# Shaping a minibinder for Nosema mRNA-decapping enzyme 1B

Here is our target, mRNA-decapping enzyme 1B from Nosema, or possibly one domain of it: MKKYIQDNLVKRHIRSLDSNANKILFYTKTSSVYKHKCNAWEETGIEGTCIIYNQFFTNLKVICVLNRKKKDDFFLCIERNMKITREGNIVIIINTRTSEVYGMWFCESETIDEVIRILNN

And here is our starting design, a 75-residue minibinder: DRILRELERLVRRIAREGRSASSSDIRALISEFYSLARRFERQGDDAGLDEVVEAFVDALERYMRFDELLDLLAQ

The two are predicted to dock like this:
Amino acid sequence: MKKYIQDNLVKRHIRSLDSNANKILFYTKTSSVYKHKCNAWEETGIEGTCIIYNQFFTNLKVICVLNRKKKDDFFLCIERNMKITREGNIVIIINTRTSEVYGMWFCESETIDEVIRILNN
Amino acid sequence: DRILRELERLVRRIAREGRSASSSDIRALISEFYSLARRFERQGDDAGLDEVVEAFVDALERYMRFDELLDLLAQ
Repeated sequence: MKKYIQDNLVKRHIRSLDSNANKILFYTKTSSVYKHKCNAWEETGIEGTCIIYNQFFTNLKVICVLNRKKKDDFFLCIERNMKITREGNIVIIINTRTSEVYGMWFCESETIDEVIRILNN
Repeated sequence: DRILRELERLVRRIAREGRSASSSDIRALISEFYSLARRFERQGDDAGLDEVVEAFVDALERYMRFDELLDLLAQ
């Protein structure tokens, strides 16, 4: 019952932000987003609940972080040209078309493995 | 049916009084909702459960941020 109600809250909330959101694939309460520039990781200031969901019709996955501190949220649609790897406690997401690189930090090793599994599936 | 009406009554109470409720009052209301919802599900006919659960989280989210409410529901 608790999990059912939590899932309902997350689904309802993400649909208010993205009307194309279909199913929640994963969520976790602690995450941080970095952007890679000039051989260094730059803080984005985005930290909070991470939600992975798919979209209607396309079935493309979106990974987002709902910023707990400021108004700017992070949303990234995972396309075929994206390569997803792990370095330590960071999920590396590389857009091979634009050369943009994002790093997503998670508290637990198990969370990182699950995120990579979901995004590569 | 009777439990579903009790659930709906509880949601209306939260919508009306949630702004002035203490932290312990909100926890008690959540605990009562969980108890009633579990009993309703065990009856085997849970038509309307999804809708009342949605109304419950909507009523709470009026007074609480998403991250705070998610933490509270997990406890």

The site runs along the target's N-terminal helix, which presents I5, L9 and V10, and continues onto neighboring strands and loops. The binder meets it with helices 2, 3 and 4. The structures and outcomes I describe are all computed predictions rather than measurements. Each round modifies the best design so far, which I'll call the parent.

## Along the target's N-terminal helix

We begin on binder helix 4 with L70M. Note that it is expected to weaken the complex greatly. Leucine rests against target Q6, L9, V10 and K29; methionine reaches Y27 but lets go of Q6 and K29. Its flexible chain may fill this patch less snugly. We keep the parent.

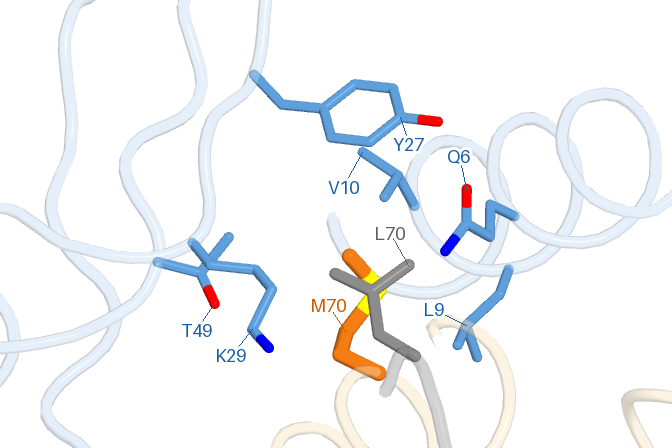
L70M, with the old side chain gray, the new one orange, and target Q6, L9, V10, Y27, K29 and T49 blue. In every panel, a dashed line is a polar contact in that particular model; the text follows the consensus of the predictions, so the two can differ.

Now consider V57A, on helix 3. Predicted affinity falls far below the parent's. Valine covers target L9, whereas alanine touches R12, and binder E61 loses its hydrogen bond to target H13. A lone methyl group is probably too small to cover L9.

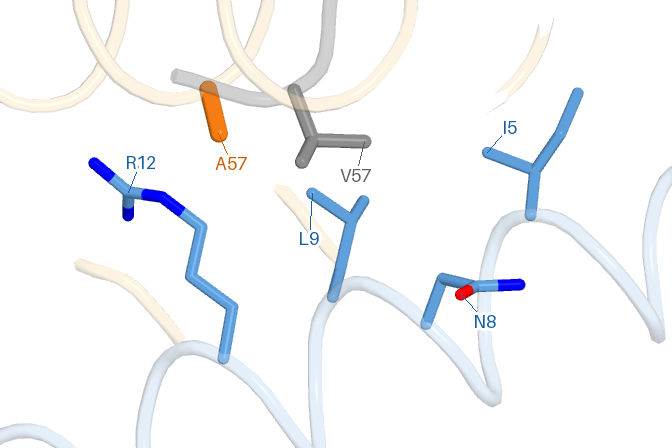
V57A beside target I5, N8, L9 and R12.

One turn away, E54Y weakens predicted binding. Glutamate only grazes target N8 and R12. Tyrosine leans on R12, while binder F56 loses target I5. Giving up a negative charge near an arginine may cost more than the ring returns.

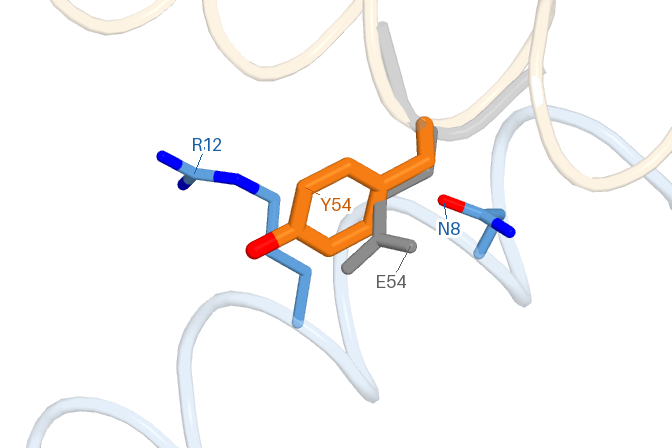
E54Y with target N8 and R12.

Next we pair E54L with A74L, on helix 4, and the affinity forecast is a steep decline. Both leucines add packing, L54 against target N8 and L74 against target Q6 and K29. But binder L70 loses Q6 and K29, so L74 may be displacing a neighbor, although we cannot separate the two substitutions.

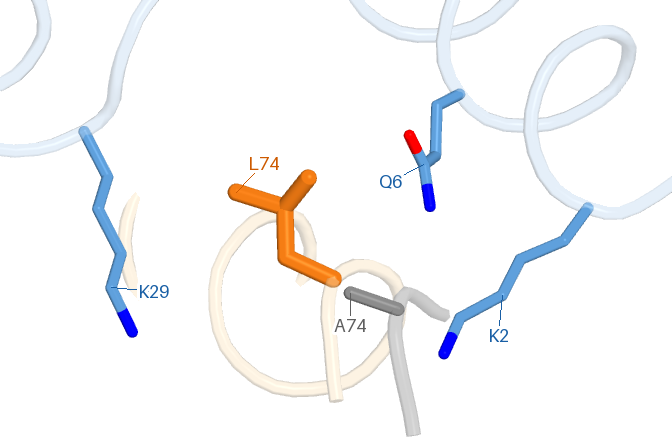
A74L near target K2, Q6 and K29.

With V53P and E54Y, the modelled binder appears to hold far less tightly. Valine nestles among target Y4, I5 and N8; proline retains only Y4. The new tyrosine hydrogen-bonds to target N8, but binder D50 loses its bond to target Y4. Proline, lacking a backbone NH, plausibly disturbs helix 3.

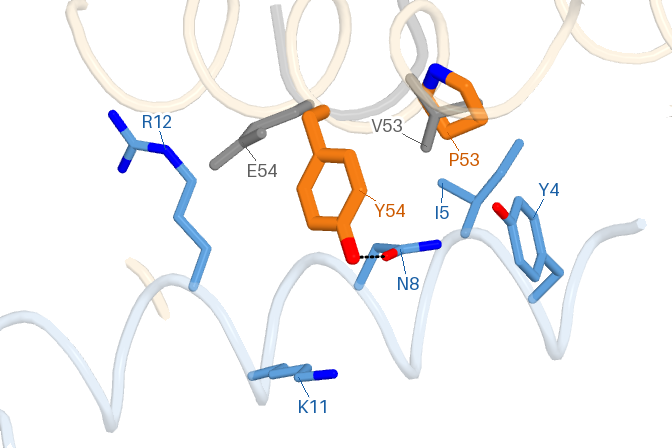
V53P and E54Y opposite target Y4, I5, N8, K11 and R12.

## Where the target's helix meets its strands

Still on the starting design, we combine Y34E, on helix 2, with L70I. The pair is expected to weaken the complex. Position 34 trades target I5 for M1 and gains a hydrogen bond to the backbone of target K2. Isoleucine keeps only target Q6, perhaps because its early branching fits poorly. Either substitution could be responsible.

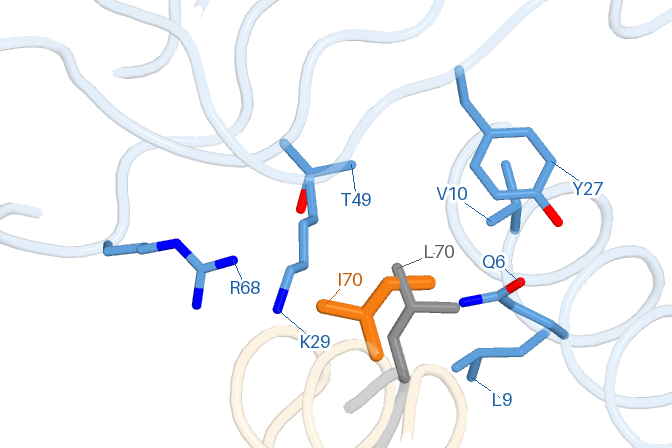
L70I amid target residues including Q6, L9, V10 and K29.

Consider F66I together with L70F. Computed affinity drops sharply. In the parent, F66 spans target L9, V10 and H13 on the helix and T49 and L66 on the strands. Removing that bridging ring could be costly, but the variant cannot be placed reliably, so we have no new contacts to check.

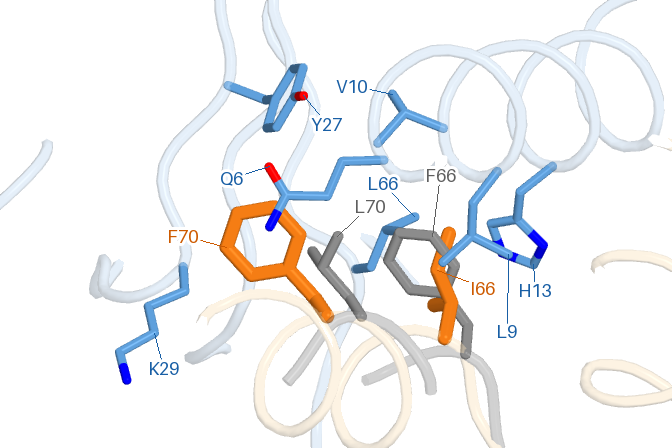
F66I and L70F with target residues including L9, V10, H13 and L66.

V57M with L70N greatly weakens predicted binding. Again, the bound arrangement is uncertain. Both original residues touch target L9, and I can only suggest that a longer chain at one position, a polar amide at the other, or both suit that greasy surface poorly.

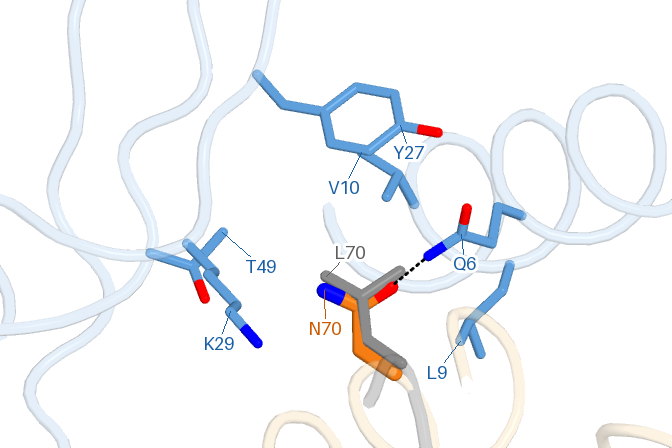
L70N facing target Q6, L9, V10, Y27, K29 and T49.

## Polar contacts and their neighbors

For A37V plus R65K, the prediction is a large decline in affinity. On helix 2, valine touches target M1 just as alanine does. In the binder's loop, arginine hydrogen-bonds to the backbone of target R68, while lysine finds no lasting partner. That loss may matter, even though binder D67 gains a bond to target T49.

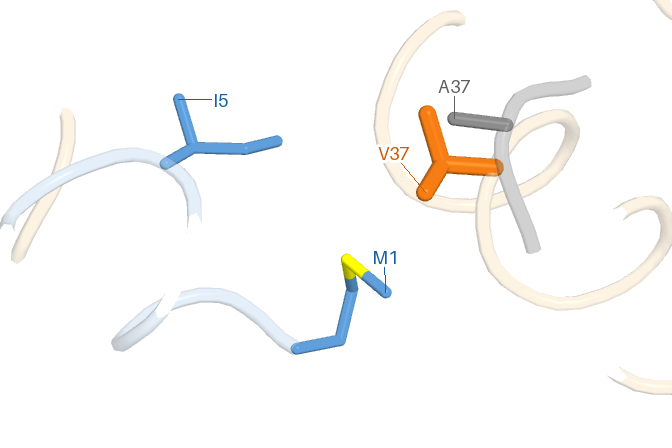
A37V next to target M1 and I5.

With V53S and R65D, the binder is predicted to hold much less tightly. The small, polar serine only brushes target Y4, I5 and N8, and aspartate gives up the backbone bond to target R68. Packing and a hydrogen bond go together, so we cannot divide the blame.

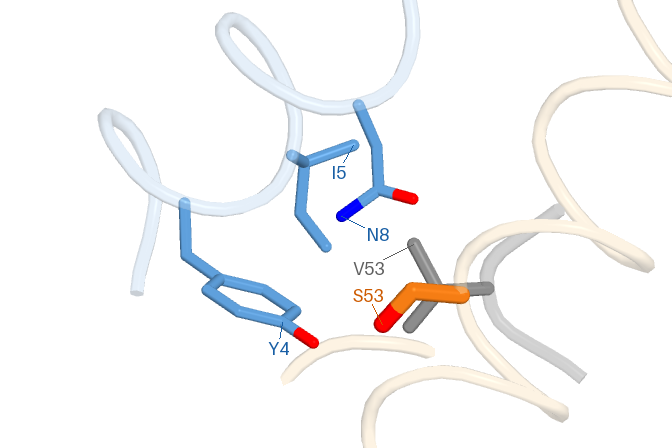
V53S among target Y4, I5 and N8.

Now take V57N and D67W, which are expected to leave the complex about as stable as before. Asparagine keeps valine's contact with target L9 and hydrogen-bonds to target N8 and the I5 backbone. On helix 4, tryptophan replaces a salt bridge to target R68 with packing. Gains and losses may cancel, and neither substitution is carried forward.

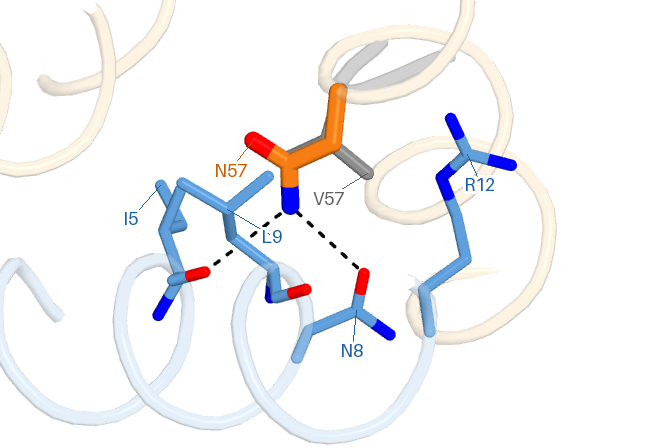
V57N alongside target I5, N8, L9 and R12.

## Around the target's N-terminus

Consider D50N, on helix 3. Relative to the parent, predicted affinity is lowered. Aspartate hydrogen-bonds to target Y4, whereas asparagine hardly touches Y4 or N8. The two side chains are similar in size, so the charged carboxylate is probably the better partner for the tyrosine hydroxyl.

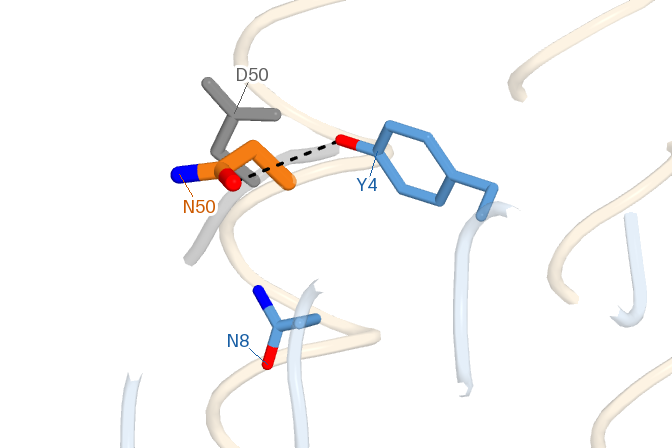
D50N near target Y4 and N8.

Y34T strengthens predicted binding. Tyrosine lies against target K2 and I5, and threonine against M1 and K2. Elsewhere, binder L73 gains packing and a backbone hydrogen bond with target Q6, while binder F56 loses target I5. The compact side chain may let the helices settle differently. This design becomes our parent.

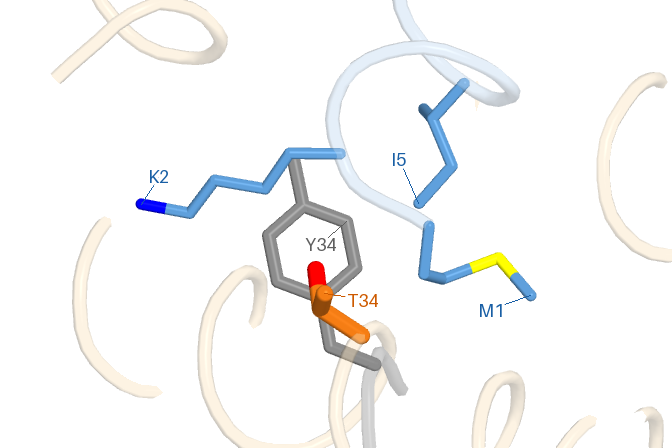
Y34T beside target M1, K2 and I5.

## The two ends of the site

For E41T with E61Q, the affinity forecast shows no real departure from the parent. On helix 2, threonine nearly loses glutamate's contact with target M1. On helix 3, glutamine exchanges a hydrogen bond to target H13 for packing against L9. Those contacts may be minor, or their changes may offset each other. The parent stays.

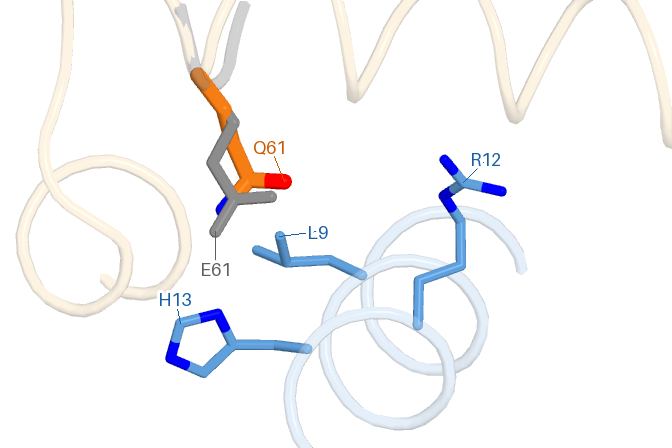
E61Q with target L9, R12 and H13.

With E41Q and L70F, the modelled binder appears to bind more tightly. Glutamine preserves the contact with target M1. In this parent, L70 touches target Q6, L9 and K29; phenylalanine leaves L9, adds V10, Y27 and T49, and makes a backbone hydrogen bond to Q6. Binder D71 shifts its salt bridge from target K29 to R68.

The broad ring plausibly ties the target's helix to its strands, though no round tests it alone. Recall that L70F fares badly alongside F66I, which now points toward F66I, with the caveat that the parents differ. We carry both E41Q and L70F forward.

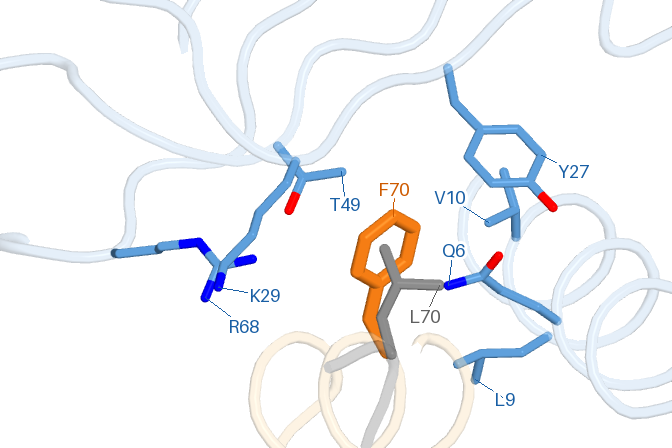
L70F among target residues including Q6, V10, Y27, K29 and T49.

Now we try D46M, on helix 3, with L73Y, on helix 4. Note that this pair is expected to weaken the complex severely. Position 46 only skims target Y4 either way. Tyrosine keeps leucine's contacts with target I5 and Q6 and adds K2, but binder T34 loses target M1, and binder E61 loses a salt bridge to target R12. The bulkier ring may nudge the binder out of position, though D46M could contribute. We keep neither.

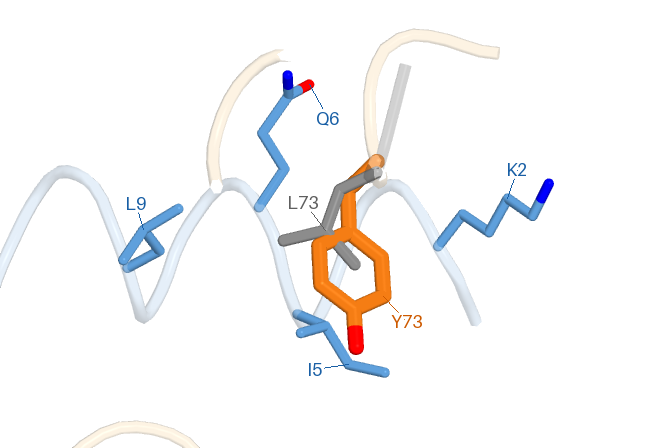
L73Y against target K2, I5, Q6 and L9.

## The whole interface

The best design carries Y34T, E41Q and L70F, and is predicted to bind far better than the start, with a confidently modelled interface.

Here is its sequence: DRILRELERLVRRIAREGRSASSSDIRALISEFTSLARRFQRQGDDAGLDEVVEAFVDALERYMRFDELFDLLAQ

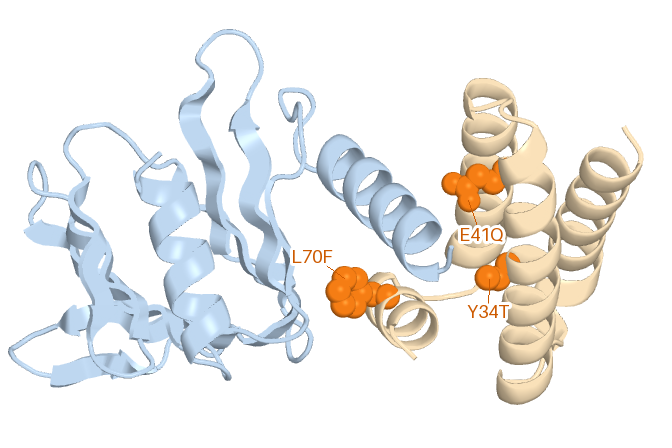
The final complex, target pale blue and binder pale orange, with the Y34T, E41Q and L70F side chains as orange spheres.

So what does this target want? The predictions favor hydrophobic cover for its N-terminal helix, supplied by binder F33, V53, V57, L69 and L73, with aromatic rings at binder positions 66 and 70 reaching onto the strands. Near target M1, they favor a compact threonine at 34 and accept glutamine at 41. Around that core, they favor aspartate at 50 for target Y4, and the best design keeps acidic D58, E61 and D71 facing target R12 and R68.

They argue against alanine at binder position 57, methionine at 70, tyrosine at 54 and asparagine at 50. On the weaker evidence of paired substitutions, they also discourage replacing V53, R65 or F66, or adding bulk at 73 and 74. Whenever a new side chain gains a contact, ask what its neighbors give up.